Editing a minibinder against IscA

The target was the bacterial iron-binding protein IscA.

Target sequence: MQGTTLPVQITERAVARIKQLLARRGKPDAYLRIGVRAGGCSGLEYVMQPEDAPRPNDLQFEHEGLRILIDPKSARILQGTTIDYTGELIGSGFRFHNPNAKRQCGCGTSFSL

Starting binder sequence: SGLDKMLDRIEKMSLEEARDFVLKFLALPPGEDKSQFKNLSKEQYKKLYKVIMNAPDVPDEEYVARVKAVAQ

All structures and binding effects described here were predicted by computation, not measured.

The first design carried the binder edit V58→A, and predicted affinity fell. Both side chains only grazed target N57 from a binder loop. Elsewhere, binder A27 lost its packing on target I77 and binder D57 its salt bridge with target R55, so the cost may have been indirect.

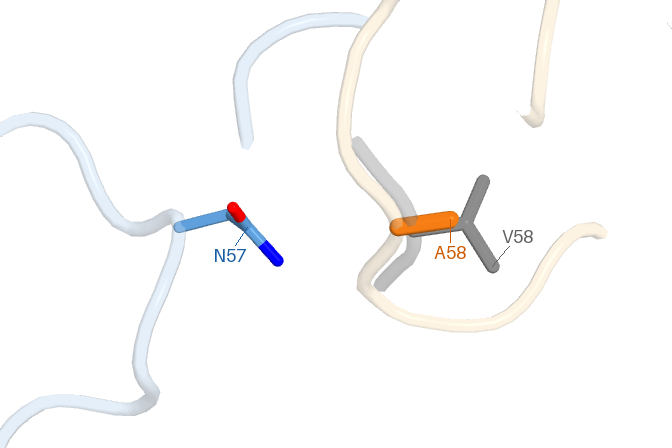
V58→A beside target N57, with the old side chain in gray, the new in orange and the target in blue. In every panel, a dashed line is a polar contact in that particular model; only those that persist from model to model count as bonds in the text.

With F25→Y, in the binder's second helix, predicted affinity fell sharply. The phenylalanine had packed against target G43 and L44. Tyrosine adds a hydroxyl that needs room and a polar partner, but this complex could not be modelled with confidence, leaving the cause unknown.

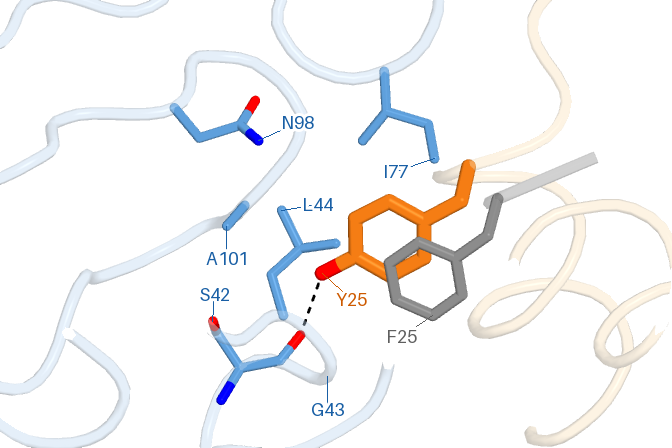
F25→Y with target S42, G43, L44 and I77.

The loop edit L28→G also brought a large fall in predicted affinity. Leucine had only brushed target R76, and the variant had no reliable binding arrangement. Since its neighbors A27 and P29 both engaged that arginine, leucine may have helped shape the loop that presented them.

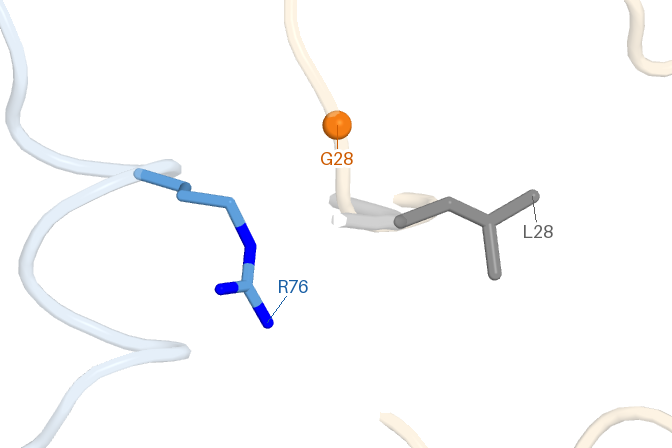
L28→G laid onto the earlier design's pose, near target R76.

Predicted affinity fell when F21→T was made in the second helix. The ring had rested on target G43, whereas threonine made no lasting contact, and binder M6 shifted from target G39 to G43. Glycine leaves its backbone exposed to a broad side chain, and threonine was probably too short to cover it.

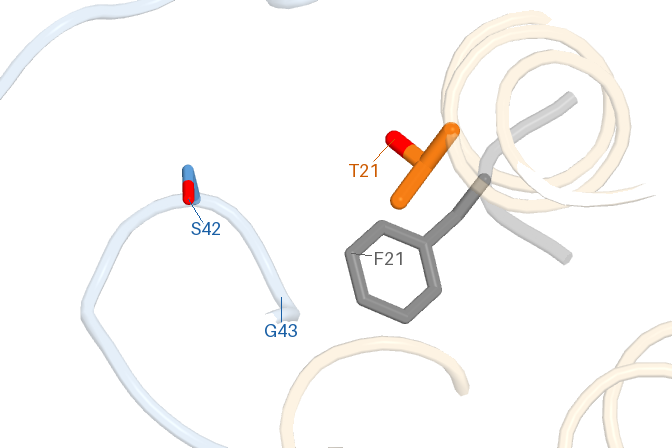
F21→T near target S42 and G43.

The next design carried P59→S, and predicted affinity rose. Proline had packed on target N57, which serine scarcely touched, but binder D57 no longer lay near the like-charged target D58. A more flexible loop may have eased that repulsion. This design became the running best.

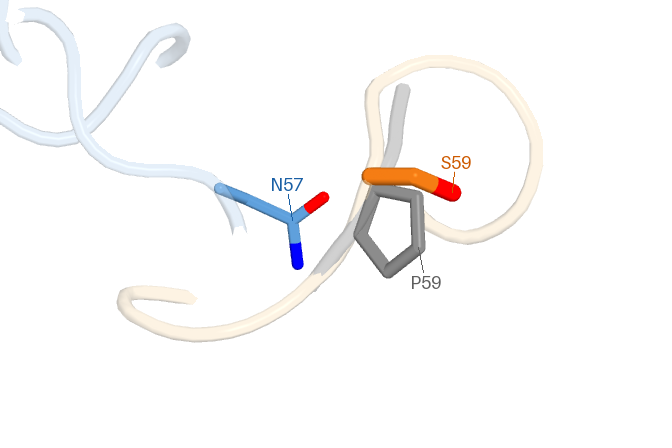
P59→S beside target N57.

L28→H sent predicted affinity sharply down. As with glycine, no trustworthy complex emerged. Neither removing the side chain nor supplying a polar ring replaced leucine, suggesting that its hydrophobic bulk mattered to the binder's own structure.

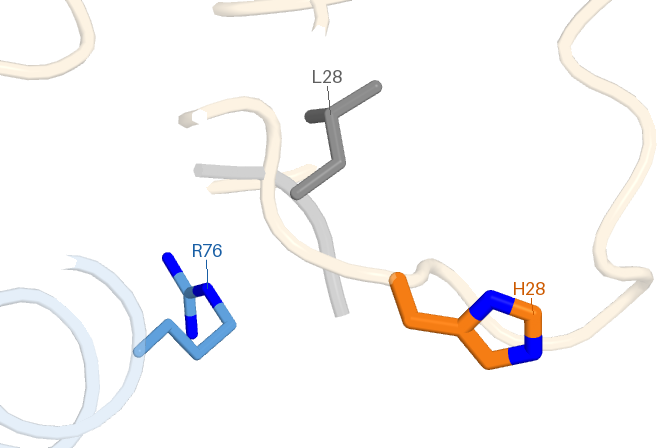
L28→H near target R76.

V58→A, now made alongside S59, left predicted affinity about unchanged. Alanine still skimmed target N57 and now also P72. The earlier penalty apparently depended on the surrounding loop. The running best kept valine.

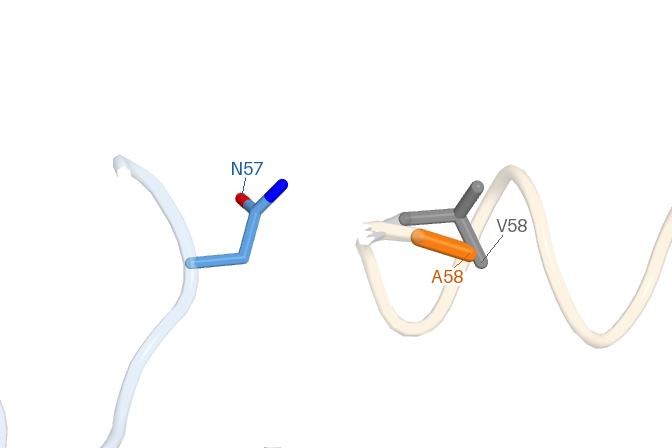
V58→A in the S59 background, beside target N57.

With P56→D in the same loop, predicted affinity rose. Proline had been in slight contact with target R55 and D71. Aspartate formed a salt bridge with target K73, though it also approached the negative D71. Binder D57 gained a hydrogen bond to target N57 while losing its salt bridge with R55, and A27 slipped off target I77. The new pairing or the removal of a rigid proline could explain the gain. D56 joined the running best.

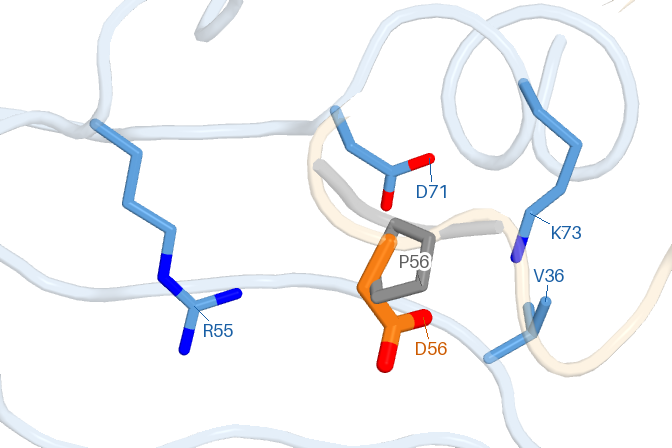
P56→D among target V36, R55, D71 and K73.

K24→Q, in the second helix, lowered predicted affinity. Lysine had barely reached target S42, whereas glutamine packed on target A101 and K102 and hydrogen-bonded to the K102 backbone. However, binder A27 lost its backbone hydrogen bond to target R76, P29 left that arginine, and D57 left target R55. These losses may have outweighed both the new bond and added packing by binder I52 and M53.

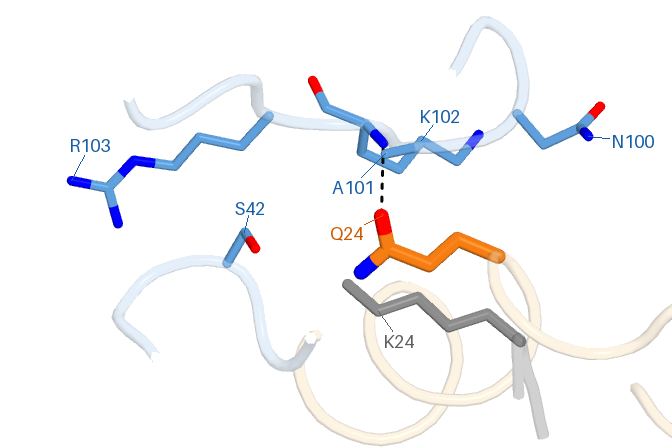
K24→Q near target S42, A101, K102 and R103.

Predicted affinity held about level after D8→E. Neither acid made steady contact with the target from this spot in the first helix, and the edit was not kept.

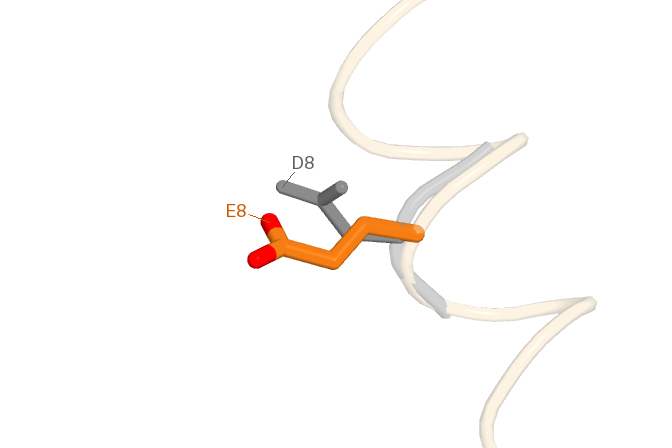
D8→E, with no target residue close enough to be drawn.

The next design combined D8→E, F25→Y, Y45→L and D56→E, and predicted affinity barely moved. Binder positions 8 and 45 had no steady target contact before or after. Y25 retained the packing on target G43 and L44, reached I77 and hydrogen-bonded to the S42 backbone, while E56 lacked the salt bridge with target K73. Gains and losses may have cancelled. Tyrosine could evidently fit at position 25 in this setting, but the running best stood.

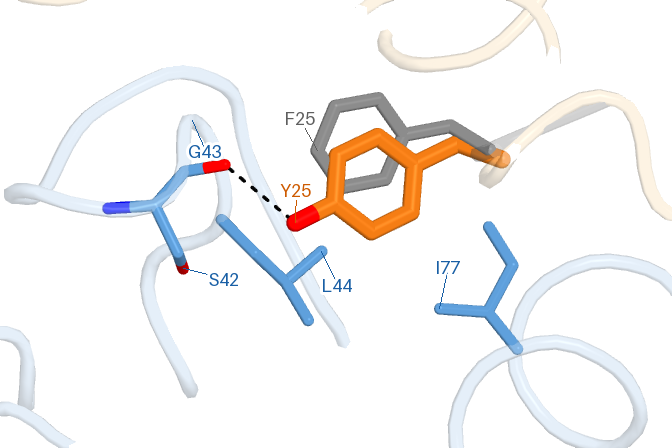
F25→Y with target S42, G43, L44 and I77.

When K24→Q, A55→S, D56→T and V64→I were made together, predicted affinity rose. Q24 again packed on target K102 and bonded to its backbone, this time with the A27 hydrogen bond to target R76 intact. T56 gave up the K73 salt bridge but also removed a negative charge beside target D71. S55, like alanine, only brushed target D71 and K73, and position 64 remained out of contact. Elsewhere, binder A27 shifted its packing from target R76 to I77, M53 reached target L44, and D57 lost its hydrogen bonds to target N57. No single edit could be credited, and all were carried into the running best.

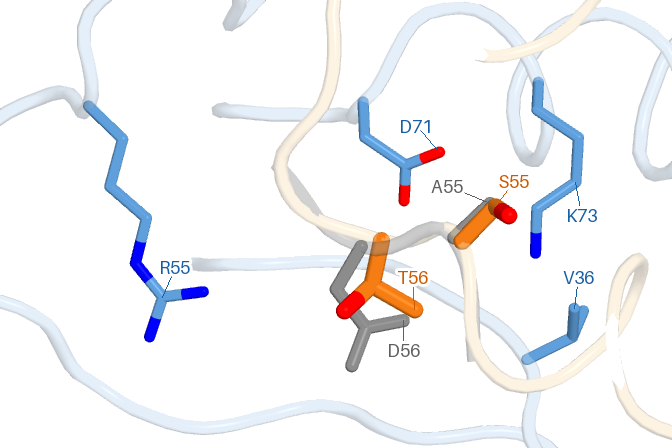
D56→T and A55→S near target V36, R55, D71 and K73.

D60→E, in the fourth helix, produced a fall in predicted affinity. Both acids formed a salt bridge with target R76, but with glutamate, binder A27 lost its hydrogen bond to that arginine and its packing on I77. Binder Y49 also lost a hydrogen bond to target G39. The longer side chain probably preserved the charge pair at the expense of the surrounding fit.

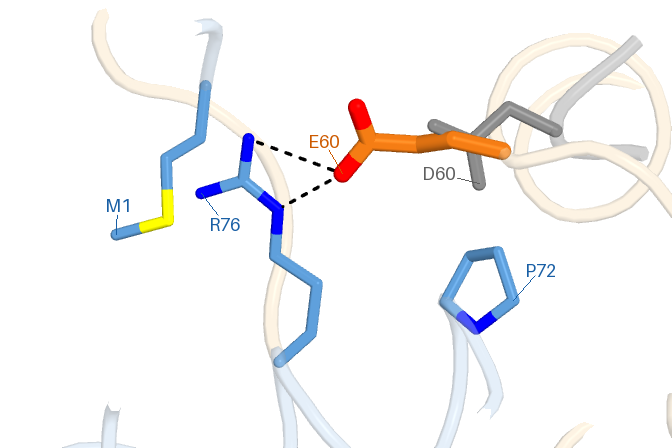
D60→E with target M1, P72 and R76.

Combining L3→M, R9→L, M53→F and D60→H caused a large fall in predicted affinity. M3 packed on target A38 as leucine had, and F53 extended methionine's contacts with target A38 and L44 to V36, R37 and I77. Yet L9 lost arginine's hydrogen bond to the target C41 backbone, and H60 traded the R76 salt bridge for contacts with target Q2 and P72. The backbone hydrogen bonds from binder A27 and I52 to target R76 and K73 also vanished. Broader packing seemingly could not repay the polar losses, though no edit could be blamed individually.

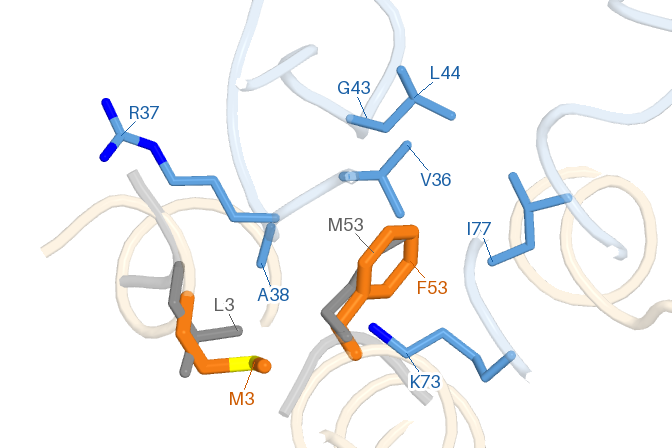
M53→F and L3→M near target V36, R37, A38, L44 and I77.

S59→D made little difference to predicted affinity. Aspartate, like serine, hardly touched target N57, consistent with a tolerant position at the edge of the interface. Serine was retained.

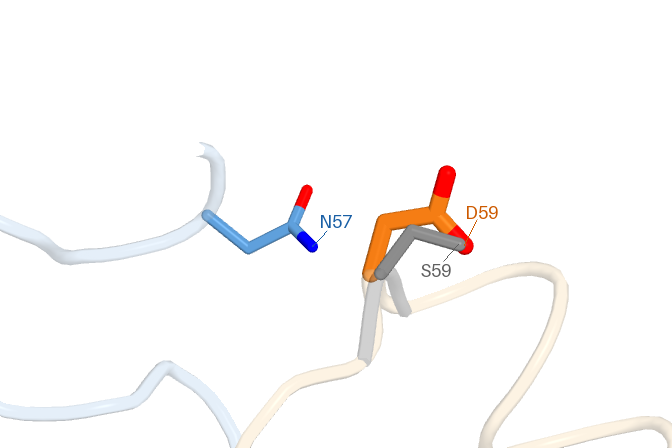
S59→D beside target N57.

With Y49→F, in the third helix, predicted affinity fell. The ring still packed on target A38, but the hydrogen bonds to the backbone of target G39 and G43 disappeared with the hydroxyl. Binder Q24 and F25 also lost packing on target K102 and G43, respectively. The hydroxyl probably helped hold this flexible target loop against the binder.

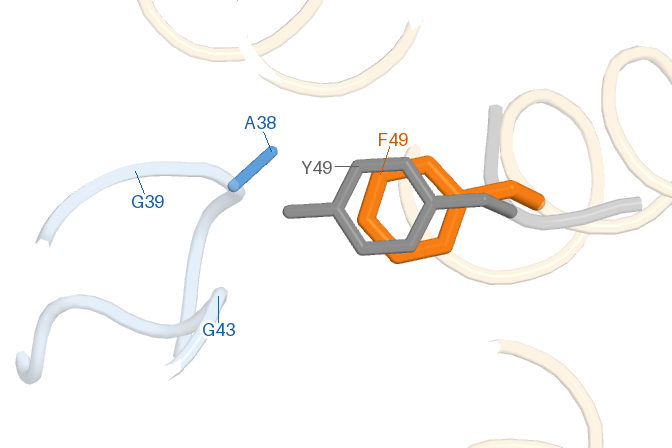
Y49→F with target A38, G39 and G43.

The best design overall differed from the start by K24→Q, A55→S, P56→T, P59→S and V64→I. Its predicted affinity was far higher, and its interface was modelled with confidence.

Final binder sequence: SGLDKMLDRIEKMSLEEARDFVLQFLALPPGEDKSQFKNLSKEQYKKLYKVIMNSTDVSDEEYIARVKAVAQ

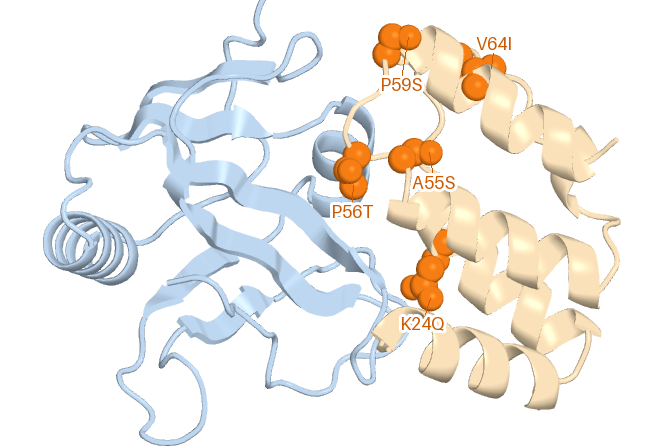
The final complex, with the target in pale blue, the binder in pale orange and the changed side chains as orange spheres.

Against IscA, the predictions favored hydrophobic cover over target A38 to L44, supplied by binder L3, M6, F21, F25 and M53, together with hydrogen bonds to that stretch's backbone from R9 and the Y49 hydroxyl. At the target helix bearing K73 and R76, they favored the short acid D60, backbone hydrogen bonds from A27 and I52, and packing by P29 and Y63, with leucine kept at binder position 28. Small polar residues in place of proline suited binder positions 56 and 59, while Q24 and Y25 depended on their context. The changes to avoid were shrinking F21, replacing L28 with glycine or histidine, lengthening D60, removing the Y49 hydroxyl, and gaining packing at the cost of the hydrogen bond between binder A27 and target R76.